# Reading a nanobody interface through its substitutions

The target is a Ner winged helix-turn-helix DNA-binding domain-containing protein from Alphaproteobacteria.

Target sequence: MARTADMVPAEIRFRLNSKGLTFADVDRAYGLKDGTARKAARQPHIDGELAIAEMLSCSPRELWPSRFGVGGKRLKPQPVKNYTDPPRLSHRQKQRAA

Starting nanobody, numbered sequentially along the chain: QVQLVESGGGSVQAGGSLRLSCAASGTDGSIYIMGWFRQAPGKEREGVAALVTPSGRTYYADSVKGRFTVSLDNAKNTVYLQMNSLKPEDTALYYCAAGDFISGLYLTPSNFKYWGQGTQVTVSA

However plausible they seem, the structures and binding effects described here are computed, not measured.

## The three CDR loops

Mutant 1. What does Y32W+F101D+I102R+Y106F, in CDR1 and CDR3, do to the starting nanobody?

Prediction: It is far less likely to bind, by the model, and has no reliable placement on the target. Originally, binder Y32 rests on target A29 and M55, F101 on target Y30 and G31, and I102 on target Y30. Charges may suit these largely nonpolar contacts poorly, but no single substitution can be blamed. The starting design remains the parent.

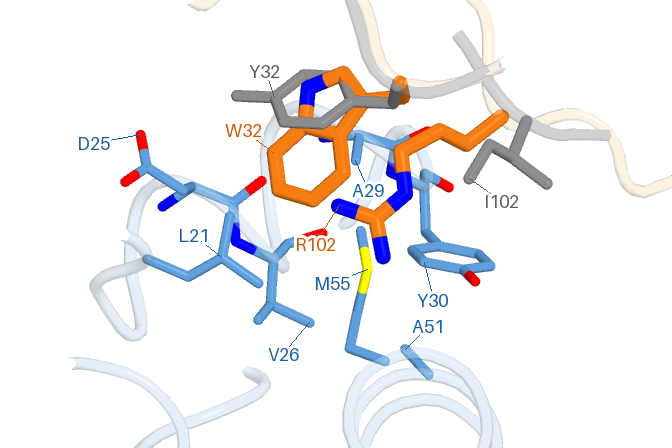
I102R and Y32W on the parent's pose near target A29, Y30 and M55, with old side chains gray, new ones orange and target residues blue. Dashes in these pictures mark polar contacts in a single prediction; the text goes by what most predictions agree on, which may be fewer bonds.

Mutant 2. How does P54W+R57M+D100V+F101V, in CDR2 and CDR3, fare?

Prediction: The set is predicted to impair binding severely, leaving no trustworthy complex. In the parent, P54 makes a backbone hydrogen bond to target K19 and lies against target L21 and M55, while R57 forms a salt bridge with target E54. Methionine cannot supply that charge, and tryptophan may be too bulky.

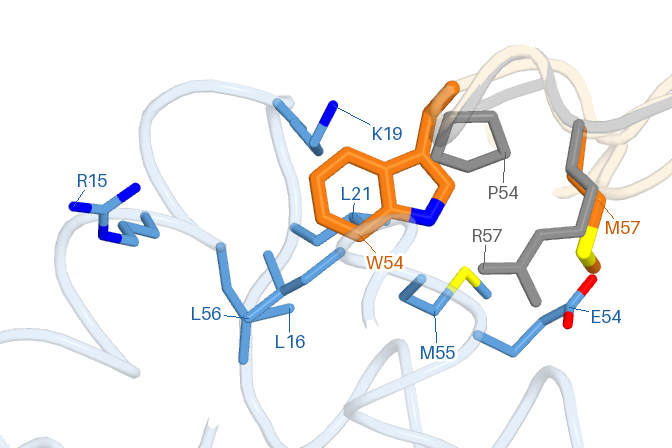
P54W and R57M overlaid on the parent's pose, with target K19, L21, E54 and M55.

Mutant 3. What follows from Y32F+P54K+R57N+Y106K, spanning all three loops?

Prediction: This mutant is predicted to improve binding and becomes the parent. The salt bridge to target E54 passes from binder position 57 to K106, where tyrosine only grazed it. The shorter, neutral N57 hydrogen-bonds to target S57 and the backbone of target E54, and binder S55 gains a backbone hydrogen bond to target S57.

F32 keeps target A29 and exchanges target M55 for R28, while K54 retains only target L21 from proline's partners. The reorganized polar network plausibly helps, though the four substitutions share the credit.

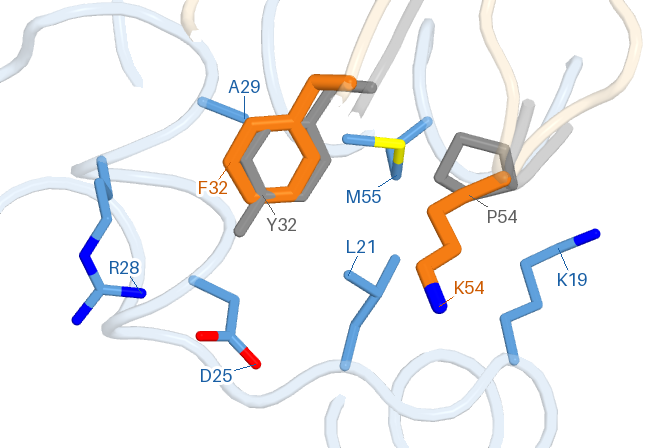
Y32F and P54K beside target K19, L21, R28, A29 and M55.

Mutant 4. How does F32Y+K54N+Y59H+I102R compare with this parent?

Prediction: It is predicted to diminish binding sharply, and its position on the target becomes uncertain. The parent's Y59 hydrogen-bonds to target E54, which the shorter histidine may not reach. Arginine also puts a charge where I102 nestles against target A29 and Y30.

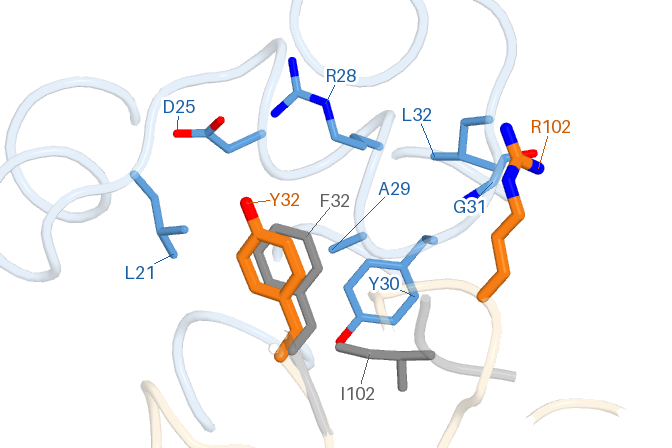
I102R and F32Y superimposed on the parent's pose near target R28, A29 and Y30.

Mutant 5. What if the same positions receive F32Y+K54G+Y59G+I102A?

Prediction: Binding is much less likely, by the model, and no dependable arrangement emerges. The glycines remove the side chains that meet target L21 and E54, and alanine offers target Y30 less surface than isoleucine. Their combined loss is a reasonable explanation.

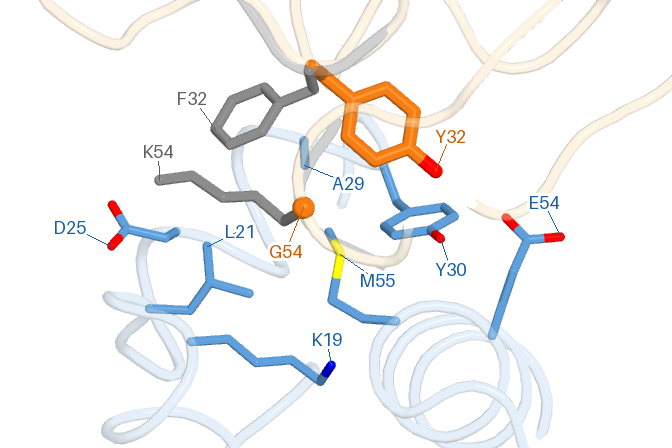
F32Y and K54G placed on the parent's pose, with target K19, L21 and A29.

Mutant 6. What is the effect of F32I+V52P+Y59L+F101G?

Prediction: These substitutions are predicted to impair binding greatly, with no clear bound structure. Isoleucine replaces the ring lying on target R28 and A29, and leucine cannot hydrogen-bond to target E54. Binder V52 and F101 have only marginal contacts here, but proline and glycine could alter their loops' shapes.

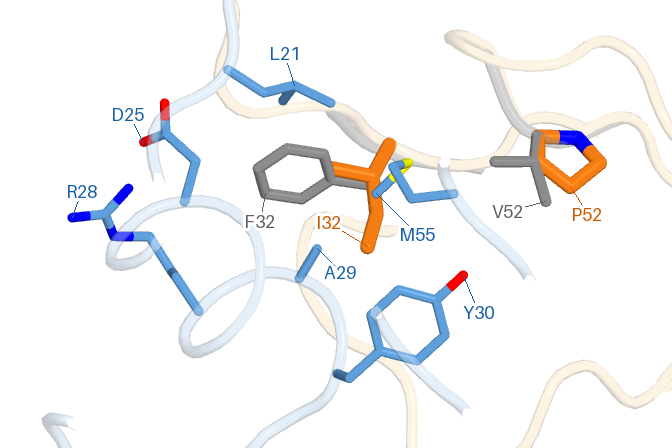
F32I and V52P on the parent's pose among target R28, A29, Y30 and M55.

## CDR3 and CDR2

Mutant 7. How does the adjacent CDR3 pair F101E+I102Y behave?

Prediction: By the model, it is far less likely to bind and cannot be placed with confidence. The parent's I102 forms a backbone-to-backbone hydrogen bond with target A29. Tyrosine has the same backbone groups, but its bulk could push them out of line. The new charge at binder position 101 may also contribute.

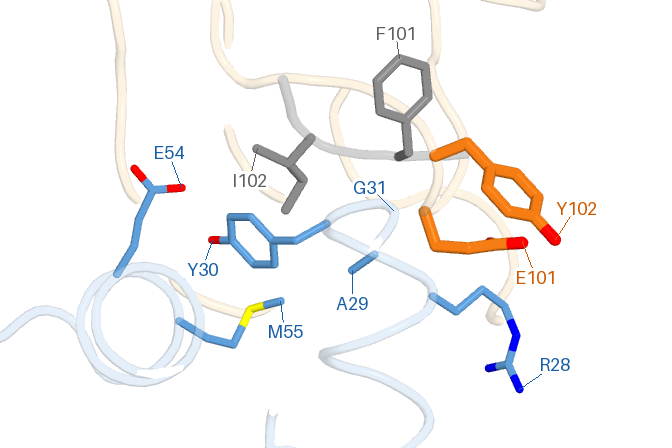
I102Y and F101E laid over the parent's pose beside target A29, Y30 and G31.

Mutant 8. What about D100Y+K106Y, also in CDR3?

Prediction: The pair is predicted to diminish binding heavily and yields no convincing complex. Restoring tyrosine at binder position 106 removes the salt bridge to target E54, and R57 is no longer there to provide one. That is a plausible cause, although replacing D100, which skims target R28, could matter too.

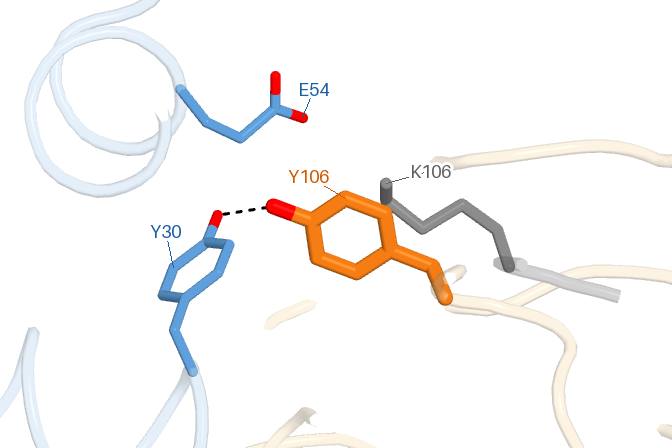
K106Y next to target Y30 and E54.

Mutant 9. What does V52I alone do in CDR2?

Prediction: It is predicted to boost binding and is carried forward. Valine only brushes target M55, whereas isoleucine, one carbon larger, sits against target E54. Binder F101 also settles onto target Y30 and G31. The extra carbon probably fills spare room, since even a charged residue such as glutamate offers nonpolar atoms for packing.

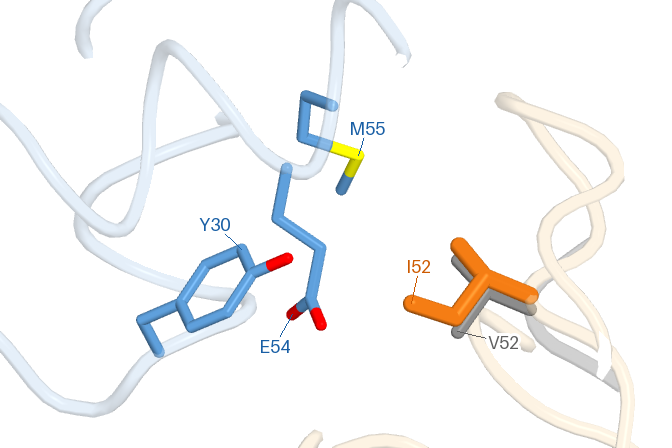
V52I with target Y30, E54 and M55.

Mutant 10. How does the new parent respond to K54G in the same loop?

Prediction: The substitution is predicted to impair binding strongly. Lysine leans on target L21, presumably through its hydrocarbon stem, while glycine hardly reaches target K19, L21 or M55. Lost packing and a more flexible loop are both possible causes.

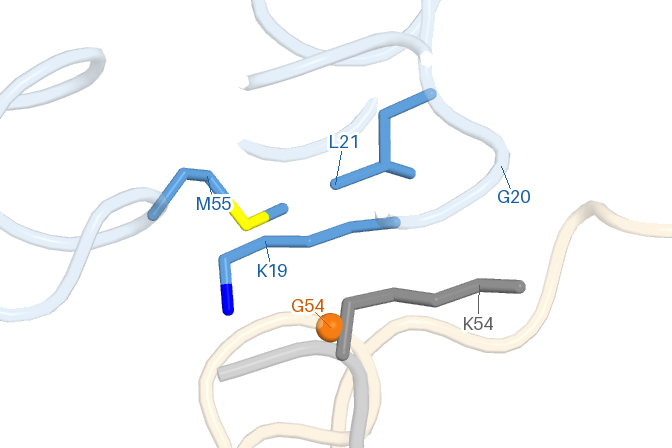
K54G facing target K19, G20, L21 and M55.

Mutant 11. What comes of F101I+G104R in CDR3?

Prediction: The mutant is more likely to bind, by the model, and takes over as parent. The contacts do not explain why. F101 lay against target Y30 and G31, but I101 only skims target R28 through G31. Neither glycine nor arginine at binder position 104 has a persistent partner, and binder S55 loses its hydrogen bond to target S57.

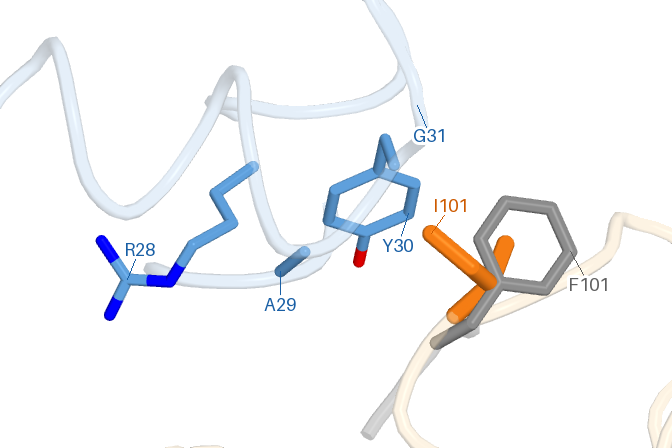
F101I alongside target R28, A29, Y30 and G31.

## CDR1 and CDR2

Mutant 12. Where does F32T+Y59L leave the design?

Prediction: It is much less likely to bind, by the model, with no reliable pose. Threonine offers target R28 and A29 less surface than a phenyl ring, and leucine lacks the hydroxyl that can bond to target E54. Either loss, or both, could be responsible.

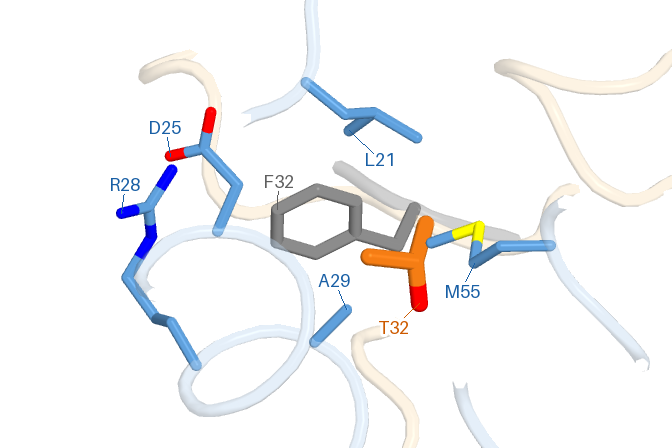
F32T mapped onto the parent's pose near target D25, R28 and A29.

Mutant 13. What does G29S do in CDR1?

Prediction: Modelled binding is essentially unchanged, and the parent keeps glycine. G29 has only a glancing contact with target R28, and serine makes no lasting one, suggesting a position at the fringe of the interface.

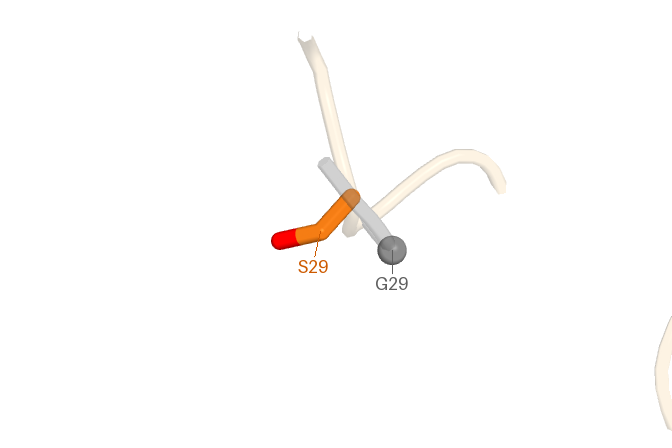
G29S, with no target residue near enough to draw.

Mutant 14. How does K54R+N57S+Y59L+D100E, in CDR2 and CDR3, perform?

Prediction: The combination is predicted to diminish binding drastically, leaving the complex poorly defined. Three substitutions conserve charge or polarity but alter reach, so serine may miss the bonds N57 makes to target E54 and S57. Y59L again removes a hydrogen bond to target E54, although its effect is not isolated.

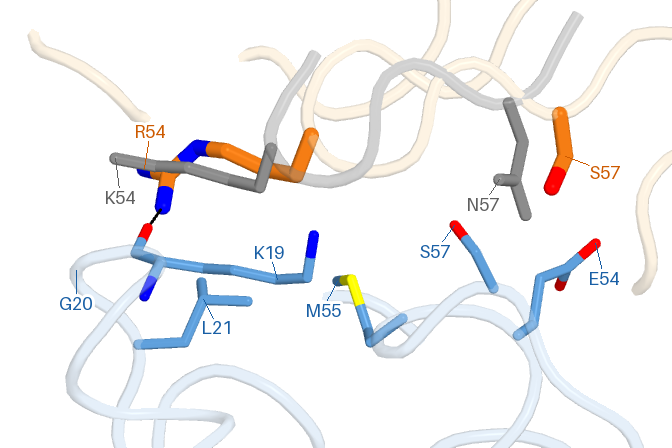
K54R and N57S near target L21, E54, M55 and S57.

## Polar and nonpolar contacts across the loops

Mutant 15. What happens with K106R in CDR3?

Prediction: It is predicted to impair binding, so lysine stays. Arginine preserves the salt bridge with target E54, and binder S55 even regains its backbone hydrogen bond to target S57. These contacts leave the decline unexplained, but charge alone seems insufficient to describe this position's needs.

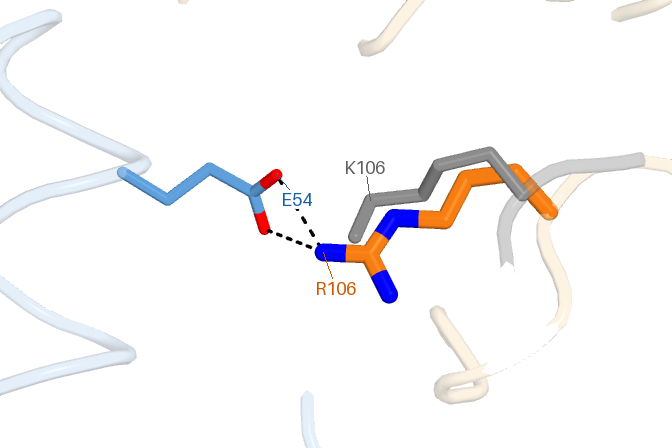
K106R opposite target E54.

Mutant 16. How does I102V, in the same loop, compare?

Prediction: It is about as likely to bind, by the model, and isoleucine is retained. Valine keeps both the backbone hydrogen bond with target A29 and the packing against target Y30. Both side chains are branched and nonpolar, and the extra carbon appears dispensable here.

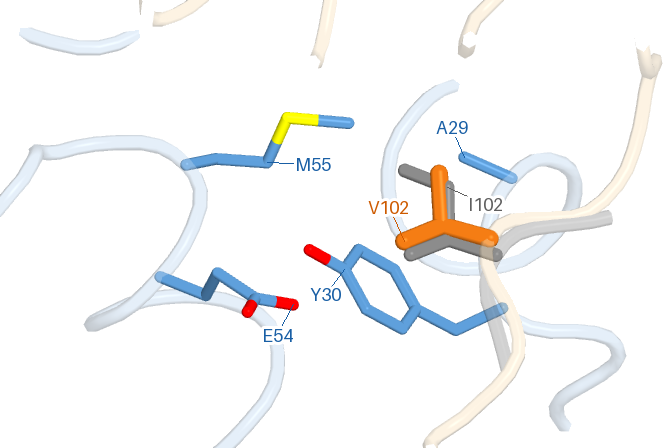
I102V beside target A29, Y30, E54 and M55.

Mutant 17. What results from F32Q+I101W, in CDR1 and CDR3?

Prediction: Together they are predicted to diminish binding greatly. Glutamine keeps contact with target A29 but loses target R28, whose long side chain can lie against an aromatic ring. Tryptophan, despite its size, only grazes target A29 and Y30. Losing the F32 ring is a plausible cause, but I101W may carry its own cost.

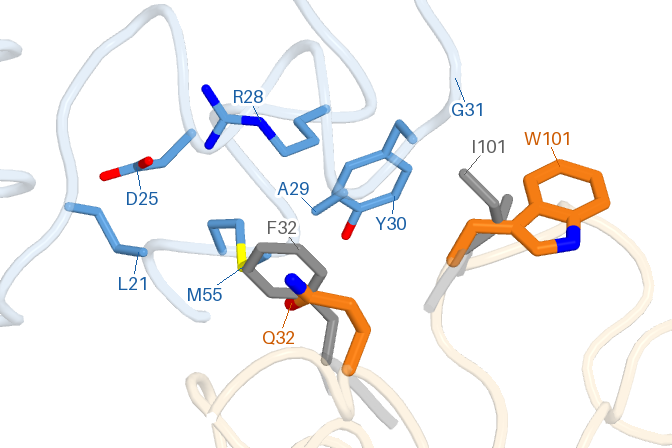
F32Q and I101W around target R28, A29, Y30 and G31.

Mutant 18. What does K54G do now that the parent carries I101 and R104?

Prediction: Binding is again less likely, by the model, though the drop is smaller than before. Packing on target L21 gives way to a faint contact with target K19. Binder S55 gains a backbone hydrogen bond to target S57 and I102 gains packing on target A29, which may partly compensate.

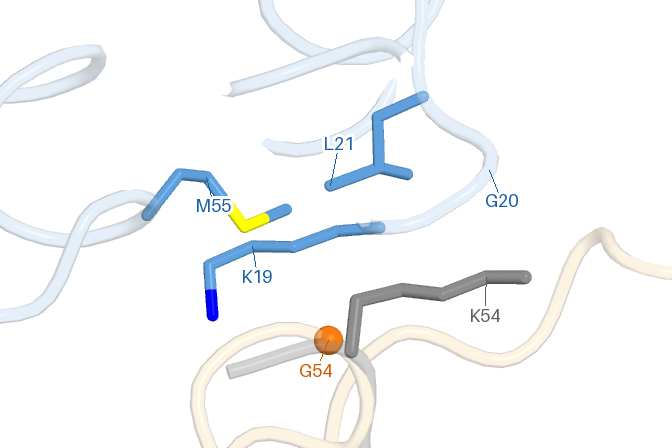
K54G with nearby target K19, G20, L21 and M55.

Mutant 19. How does N57R+I101Y, in CDR2 and CDR3, turn out?

Prediction: The pair is predicted to impair binding and is not kept. Arginine loses asparagine's hydrogen bonds to target E54 and S57 without recovering the starting design's salt bridge. Y101 does rest on target Y30 and G31, but that apparently fails to offset the loss.

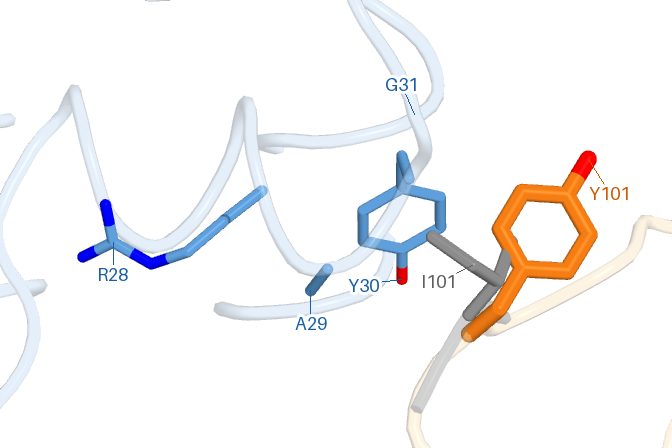
I101Y next to target R28, A29, Y30 and G31.

## The whole interface

The best design is mutant 11, which differs from the start by Y32F+V52I+P54K+R57N+F101I+G104R+Y106K. By the model, it is far more likely to bind than the starting nanobody, and its interface is predicted with confidence.

Final sequence: QVQLVESGGGSVQAGGSLRLSCAASGTDGSIFIMGWFRQAPGKEREGVAALITKSGNTYYADSVKGRFTVSLDNAKNTVYLQMNSLKPEDTALYYCAAGDIISRLKLTPSNFKYWGQGTQVTVSA

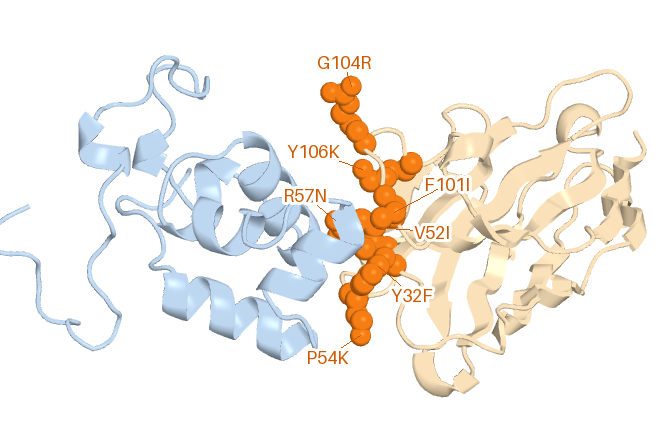
The final complex, with the target pale blue, the binder pale orange and side chains that differ from the start as orange spheres.

The predictions favor a binder that surrounds target E54, with lysine at 106 for a salt bridge, tyrosine at 59 for a hydrogen bond and isoleucine at 52 for packing. Asparagine at binder position 57 adds hydrogen bonds to that glutamate's backbone and to target S57.

On the target helix carrying R28, A29 and Y30, they favor a phenyl ring at binder position 32 and isoleucine or valine at 102, with its backbone bonded to target A29. Binder position 54 needs a side chain that can lie against target L21, as lysine does, while binder S55 meets target M55. Close packing at binder position 101 appears unnecessary.

The clearest things to avoid are glycine at binder position 54 and arginine at 106, each predicted to impair binding on its own. Nonaromatic residues at 32, loss of tyrosine at 59, acidic residues at 101, and charged, bulky or very small residues at 102 also look unfavorable, though that evidence comes only from combined substitutions.